Interviewer: The binder covers a helical face and neighbouring strand of the target, a DUF5615 domain-containing protein from Alphaproteobacteria. Both chains are numbered sequentially, without antibody numbering.

The target sequence: MRFLLDENVAKSVCDMLIENGHEAEFVRDLLPAGSADQLVAALAEAQRSILVSHDKDFRSIAPRIPDGQRAKFRSLSMLRLMCPEFAAAGRVKHCLPFIELEFAESAKRHDTRMIVEVKKAMISIYL

The starting nanobody: DVQLVESGGGLVQPGGSLRLSCAASGRSISDFAVGWFRQAPGKAREFVVAISRSGTTVDAVSLEGRFTISRDNAKNTVYLQINSLRPEDTAVYYCASYYRRPLGGPGSYDILLYWGQGTLVTVSS

What kind of surface is this?

Designer: The target's helix mixes hydrophobic Phe98 and Leu101 with charged Glu102, Glu105 and Lys108, while its strand offers backbone hydrogen bonds at Ile123 and Ile125. Every structure and binding change here comes from computation, not measurement.

Interviewer: Take p.Arg101Ser, p.Ser108Gly and p.Asp110Glu in the binder's CDR3. Arg101 grazes target Met122, Ser108 rests on target Tyr126, and Asp110 meets target Met122 and hydrogen-bonds to target Ser124. Do these edits strengthen or weaken the complex?

Designer: They are predicted to weaken it. The mutant has no reliable placement, so I cannot read its contacts or blame any single edit.

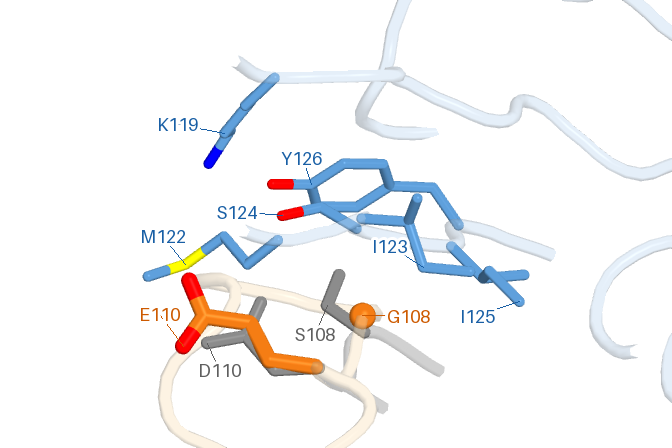
Edits p.Asp110Glu and p.Ser108Gly near target Met122, Ser124 and Tyr126, with old side chains gray, new ones orange and target residues blue. These views use one predicted model apiece and draw its polar contacts as dashes; the discussion ignores those that don't recur across predictions.

Interviewer: In CDR3, Ile111 touches target Glu102, Ile123 and Ile125, pairing backbones with Ile123. Does p.Ile111Met bind less well than the incumbent?

Designer: No, it is predicted to bind better and becomes the incumbent. Methionine keeps those contacts and reaches target Phe98 too. Its flexible, unbranched chain probably fits well between helix and strand.

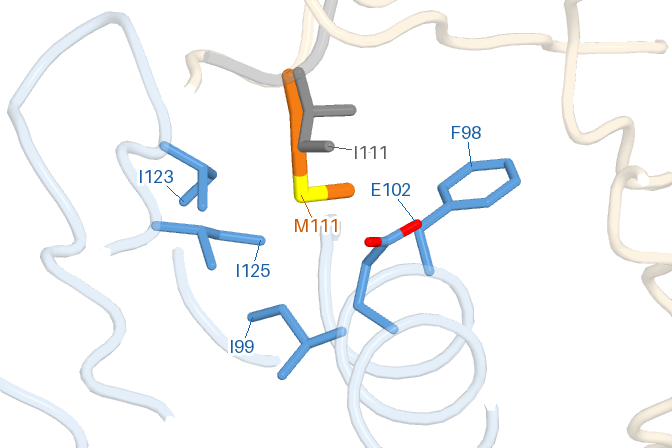
Edit p.Ile111Met beside target Phe98, Glu102, Ile123 and Ile125.

Interviewer: Next come p.Arg101Leu, p.Ser108Pro and p.Leu113Tyr, where the old CDR3 residues respectively skim target Met122 and contact target Tyr126 and Phe98. Is this mutant affinity-enhancing, affinity-reducing or neutral?

Designer: Strongly affinity-reducing, by prediction, with no trustworthy arrangement of the complex. Proline might distort the backbone approaching the strand, but the other edits could equally be responsible.

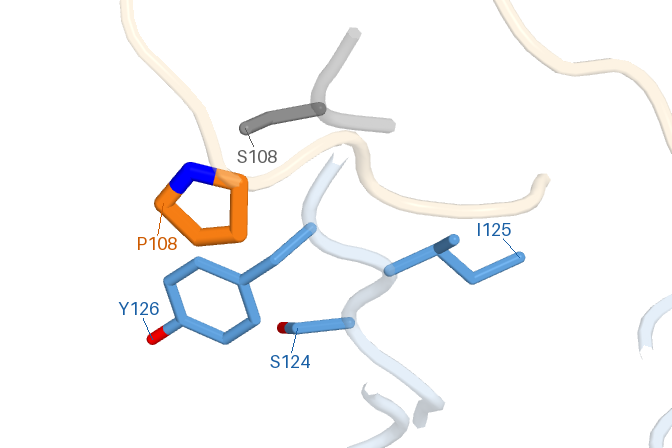
Edit p.Ser108Pro near target Ser124, Ile125 and Tyr126.

Interviewer: Consider p.Gly107Asp, p.Ser108Leu and p.Tyr109Asn in CDR3. Gly107 brushes the target's tail, Ser108 meets target Tyr126, and Tyr109 lies against target Glu102 and Ile125, hydrogen-bonding to the former and the latter's backbone. Is binding diminished?

Designer: Yes, predicted binding is greatly diminished, and the docking is uncertain. Losing a ring that spans helix and strand is a plausible cause, though not an isolated one.

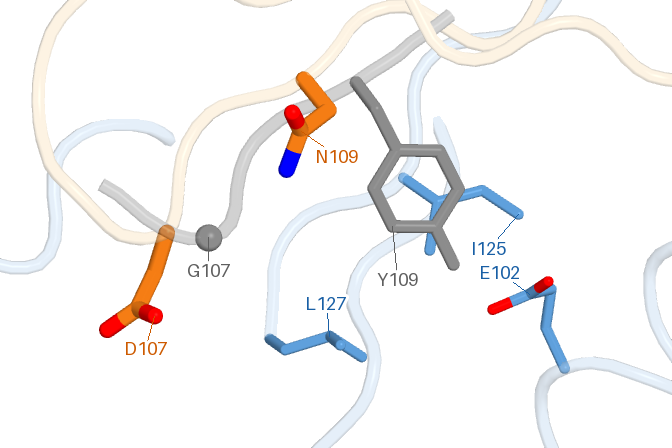
Edits p.Tyr109Asn and p.Gly107Asp near target Glu102, Ile125 and Leu127.

Interviewer: Now p.Tyr98Val, p.Tyr109Lys and p.Leu112Trp, all in CDR3. Besides Tyr109's contacts, Tyr98 touches target Phe98 and hydrogen-bonds to target Glu102, and Leu112 touches target Met122. True or false: this mutant no longer binds as well as the incumbent.

Designer: True, it is expected to bind far less well. No dependable structure emerges. Removing both tyrosines may strip too much aromatic surface, or tryptophan may crowd the loop.

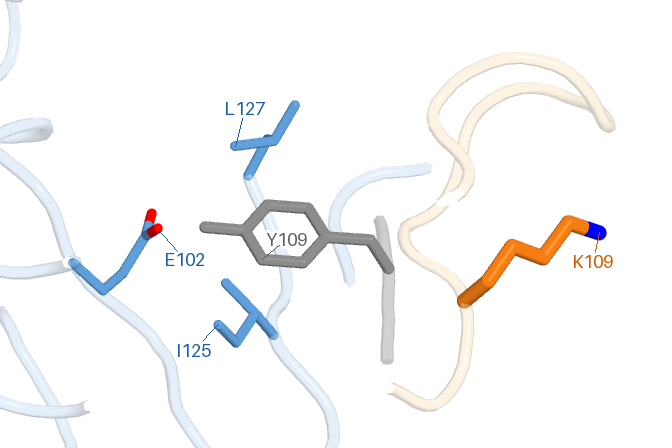
Edit p.Tyr109Lys near target Glu102, Ile125 and Leu127.

Interviewer: In CDR2, Arg53 has no steady contact with the target. Which direction does binding move with p.Arg53Tyr?

Designer: Downward, in the prediction. Tyrosine settles against target Glu105, but binder Tyr109 loses packing against target Glu102, and binder Met111 against target Phe98 and Ile123. The local gain seems to cost CDR3 its fit.

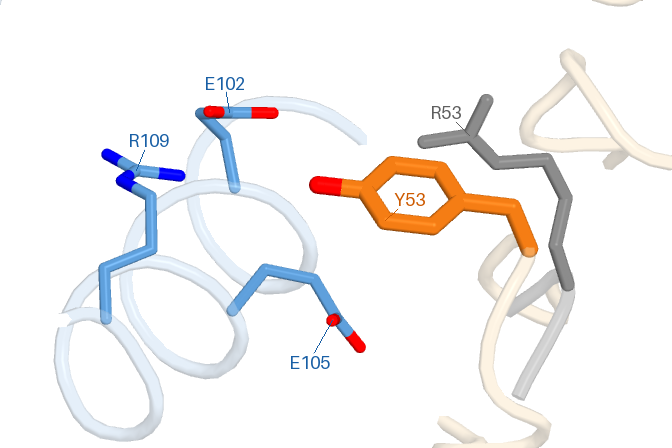
Edit p.Arg53Tyr near target Glu102, Glu105 and Arg109.

Interviewer: Take p.Thr56Ile and p.Val58Ala in CDR2, with p.Met111Val. Thr56 touches target Leu101, Val58 touches target Glu100 and Leu101, and Met111 spans helix and strand. Is the complex strengthened or weakened?

Designer: Weakened, as modelled. Ile56 reaches target Ala104, Glu105 and Lys108, but Ala58 hardly makes contact and Val111 loses target Phe98 and Glu102. Binder Arg100 also loses its salt bridge. The shortened side chains may outweigh any gain.

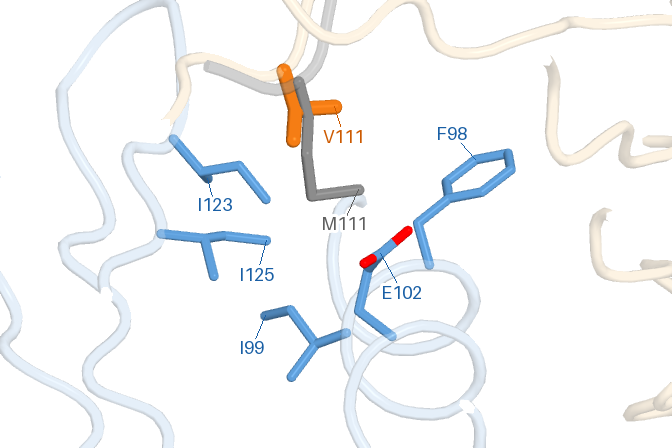
Edit p.Met111Val beside target Phe98, Glu102, Ile123 and Ile125.

Interviewer: That salt bridge joins CDR3's Arg100 to target Glu102. Does p.Arg100Tyr bind less well than the incumbent?

Designer: Yes, far less well, by prediction. The new ring lies against target Ile125, while binder Tyr109 loses its packing there and its contacts with target Glu102. Beyond removing a charge pair, the edit apparently displaces a useful neighbour.

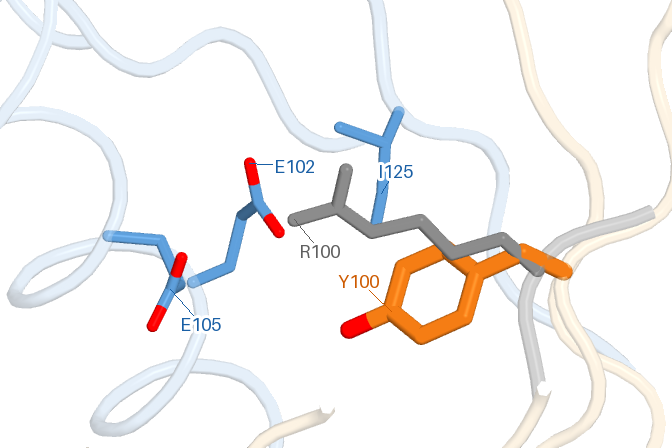
Edit p.Arg100Tyr near target Glu102, Glu105 and Ile125.

Interviewer: How would you classify p.Arg53Tyr with p.Ser54Thr and p.Pro106Arg? Arg53 and CDR3's Pro106 lack steady contacts, while CDR2's Ser54 hydrogen-bonds to target Glu105 and Lys108.

Designer: As affinity-enhancing in the prediction, so all three edits enter the incumbent. Tyr53 hydrogen-bonds to target Glu102 and leans on Glu105. Thr54 keeps serine's bonds and adds packing against target Glu105, while Arg106 only grazes target Leu127. Binder Arg100's salt bridge goes, so it appears dispensable. Since Tyr53 alone fared worse, its context probably matters.

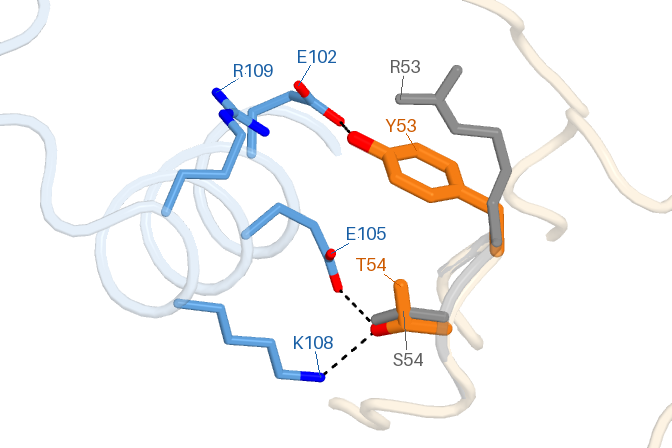
Edits p.Ser54Thr and p.Arg53Tyr near target Glu102, Glu105, Lys108 and Arg109.

Interviewer: Met111 still touches target Phe98, Glu102, Ile123 and Ile125. Is binding diminished with p.Met111Phe?

Designer: Yes, sharply, as computed. The backbone bond survives, but phenylalanine loses packing against target Phe98 and Ile123. A rigid ring probably cannot follow the space that methionine fills.

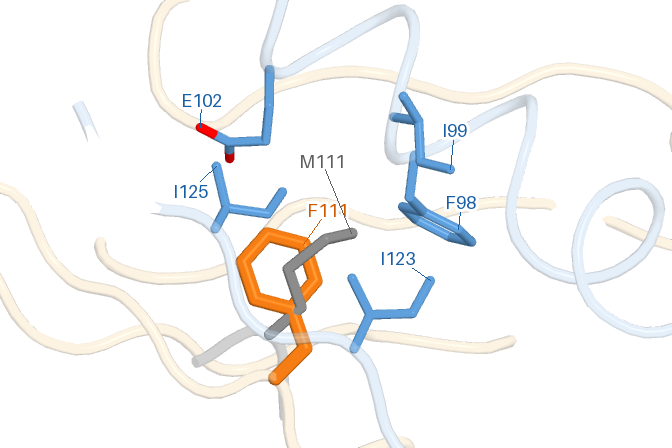
Edit p.Met111Phe beside target Phe98, Glu102, Ile123 and Ile125.

Interviewer: Next are p.Thr54Ser, p.Gly107Asn and p.Ser108Glu. Thr54 bonds to target Glu105 and Lys108, Gly107 skims target Ile125 and Leu127, and Ser108 meets target Tyr126. True or false: this mutant falls short of the incumbent.

Designer: True, its predicted binding is far poorer. Ser54 keeps the hydrogen bonds but loses packing against target Glu105, Asn107 pairs backbones with target Leu127, and Glu108 still meets target Tyr126. Those contacts hardly explain so large a drop.

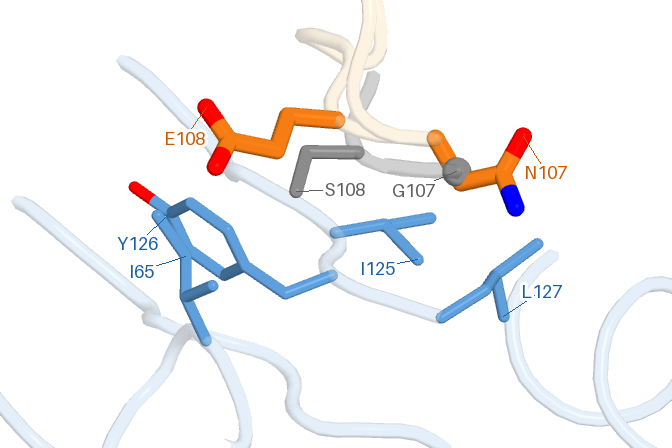
Edits p.Ser108Glu and p.Gly107Asn near target Ile125, Tyr126 and Leu127.

Interviewer: In CDR2, Ser52 nestles against target Leu101 and Glu105, hydrogen-bonding to the latter. Which way does binding move with p.Ser52Tyr?

Designer: Steeply downward, the prediction says. Tyr52 hydrogen-bonds to target Glu102 instead, binder Tyr53 loses its own bond there, and binder Thr54 loses its bond to target Lys108. The bulk probably dislodges these neighbours.

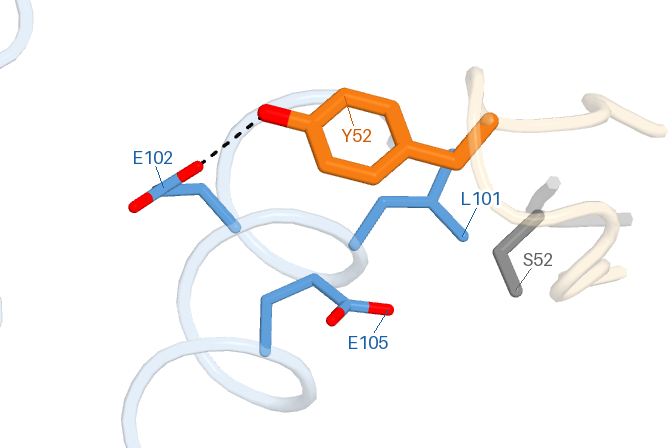
Edit p.Ser52Tyr beside target Leu101, Glu102 and Glu105.

Interviewer: Take p.Val58Tyr, p.Leu103Gly and p.Leu112Asp. Val58 touches target Glu100 and Leu101; in CDR3, Leu103 rests on target Tyr126 and Leu112 brushes target Met122. Do they strengthen or weaken the complex?

Designer: They weaken it severely in the prediction, leaving its geometry unresolved. Crowding at binder position 58 or the loss of hydrophobic leucines could each contribute.

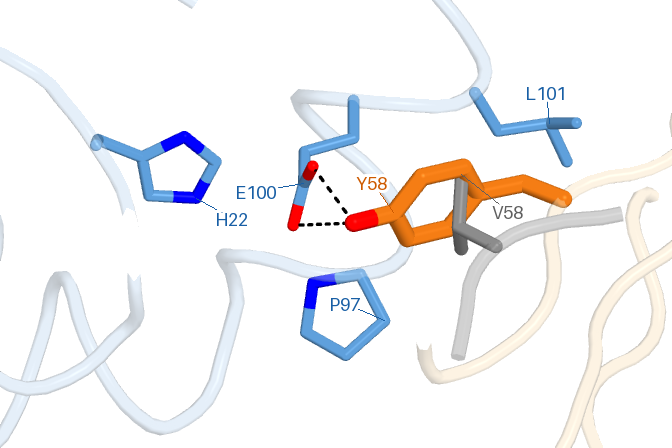
Edit p.Val58Tyr near target Pro97, Glu100 and Leu101.

Interviewer: CDR3's Leu113 lies against target Phe98. Does p.Leu113Glu bind less well than the incumbent?

Designer: No, it is expected to bind about as well, and the incumbent stays. Glutamate forms a salt bridge with target Arg91 and a hydrogen bond with target His94. These gains may just offset leucine's lost packing and binder Tyr98's lost contacts with target Glu102.

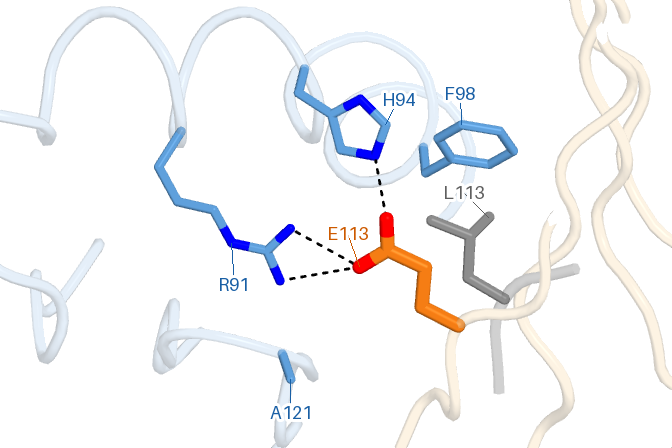
Edit p.Leu113Glu near target Arg91, His94 and Phe98.

Interviewer: Asp110 touches target Met122 and hydrogen-bonds to target Ser124. Is p.Asp110Ser affinity-enhancing, affinity-reducing or neutral?

Designer: Heavily affinity-reducing, as modelled. Serine only skims the strand and loses the hydrogen bond. Aspartate's reach and carboxylate probably suit this spot; the longer glutamate also appeared in a poorer mutant, though with other edits.

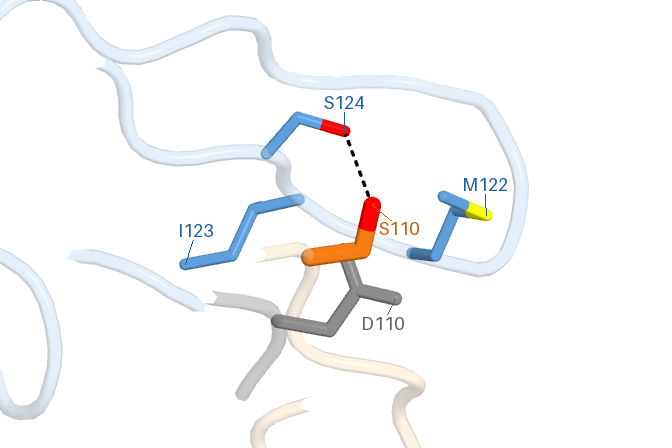
Edit p.Asp110Ser beside target Met122, Ile123 and Ser124.

Interviewer: Now p.Phe32His, p.Thr56Ile and p.Leu113Glu. CDR1's Phe32 has no steady contact, Thr56 currently hydrogen-bonds to target Lys108, and Leu113 meets target Phe98. Is binding diminished?

Designer: No, predicted binding is enhanced, and this mutant becomes the incumbent. Ile56 lies across target Leu101, Ala104, Glu105 and Lys108, Glu113 bonds to target His94, and binder Tyr53 gains a bond to target Arg109. His32 makes no lasting contact. Isoleucine's broad packing is a plausible contributor, but its effect is not isolated, and it featured in an earlier, poorer mutant.

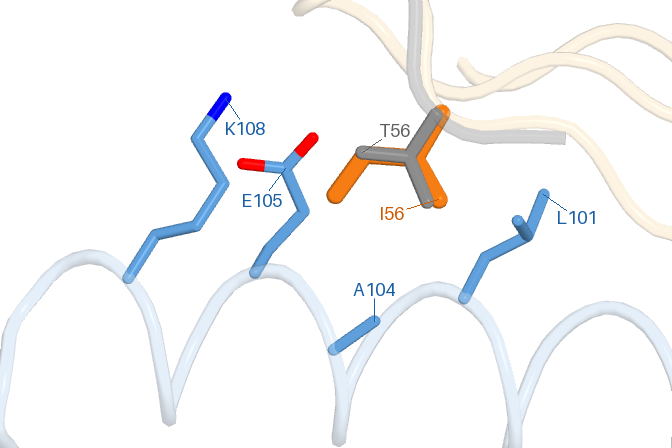
Edit p.Thr56Ile beside target Leu101, Ala104, Glu105 and Lys108.

Interviewer: Tyr109 still contacts and hydrogen-bonds to target Glu102 and Ile125. True or false: with p.Tyr109Leu, the binder no longer matches the incumbent.

Designer: True, it is predicted to bind much less well. Leucine keeps the backbone bond to target Ile125 and touches Leu127, but loses Glu102. Binder Arg100 regains its salt bridge without rescuing the mutant. Tyrosine's ring and hydroxyl seem to matter, consistent with the asparagine and lysine mutants.

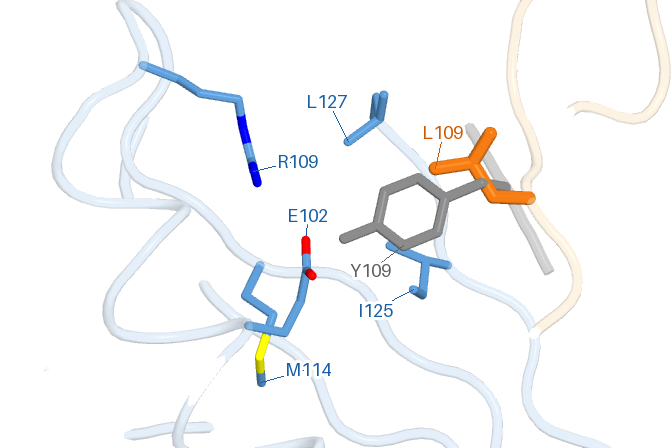
Edit p.Tyr109Leu near target Glu102, Ile125 and Leu127.

Interviewer: Ser52 still meets target Leu101 and bonds to target Glu105. Which direction does binding move with p.Ser52Phe?

Designer: Far downward, by computation. Phenylalanine touches target Phe98 and Leu101 but loses Glu105, and binder Tyr53 loses target Glu105 and Arg109. Tyrosine also fared badly here, so excess size is the likely shared problem.

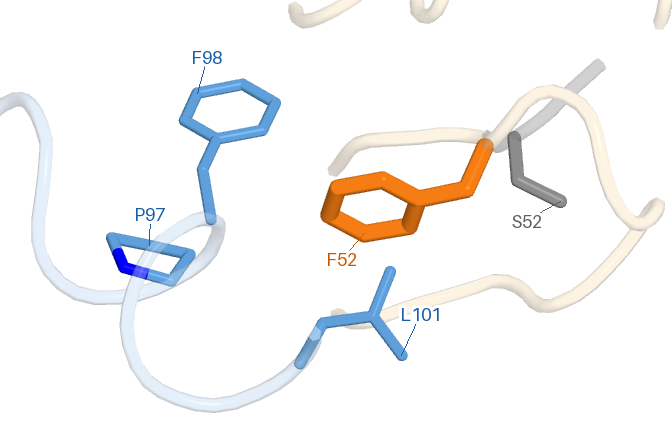
Edit p.Ser52Phe near target Pro97, Phe98 and Leu101, with the old binder laid onto the new pose.

Interviewer: Which design is best overall?

Designer: The incumbent, carrying p.Phe32His, p.Arg53Tyr, p.Ser54Thr, p.Thr56Ile, p.Pro106Arg, p.Ile111Met and p.Leu113Glu. It is predicted to bind far better than the start, with a confidently modelled interface.

Its sequence: DVQLVESGGGLVQPGGSLRLSCAASGRSISDHAVGWFRQAPGKAREFVVAISYTGITVDAVSLEGRFTISRDNAKNTVYLQINSLRPEDTAVYYCASYYRRPLGGRGSYDMLEYWGQGTLVTVSS

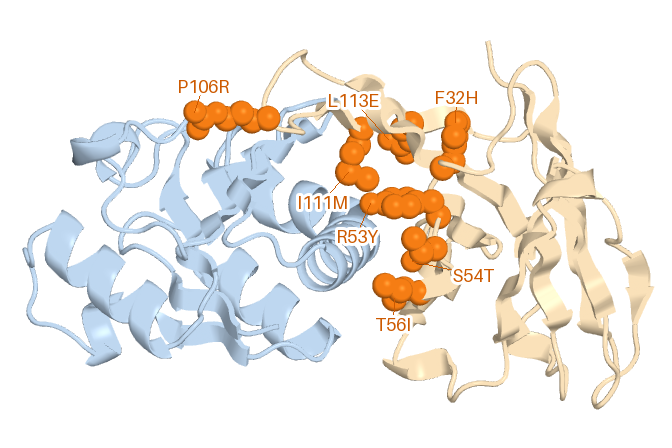
The whole final complex, target pale blue and binder pale orange, with side chains that differ from the start as orange spheres.

Interviewer: What does this target want from a binder?

Designer: Along the strand, the predictions favor backbone pairing from binder positions 109 and 111 to target Ile125 and Ile123. They favor tyrosine at 109 to reach target Glu102, aspartate at 110 for target Ser124, and flexible methionine at 111, although its contact with target Phe98 does not persist in the final design.

On the helix, they favor small, polar Ser52 in the binder and, in combination, its Tyr53 and Thr54 bonding to charged side chains, with Ile56 and Val58 covering target Leu101. Binder Ala33, Phe37, Ala50 and Tyr98 surround target Phe98, and position 113 accepts leucine or glutamate.

They disfavor aromatic rings at binder positions 52, 100 and 111, shortening Asp110 and replacing Tyr109. Above all, they disfavor a new contact that costs its neighbours theirs.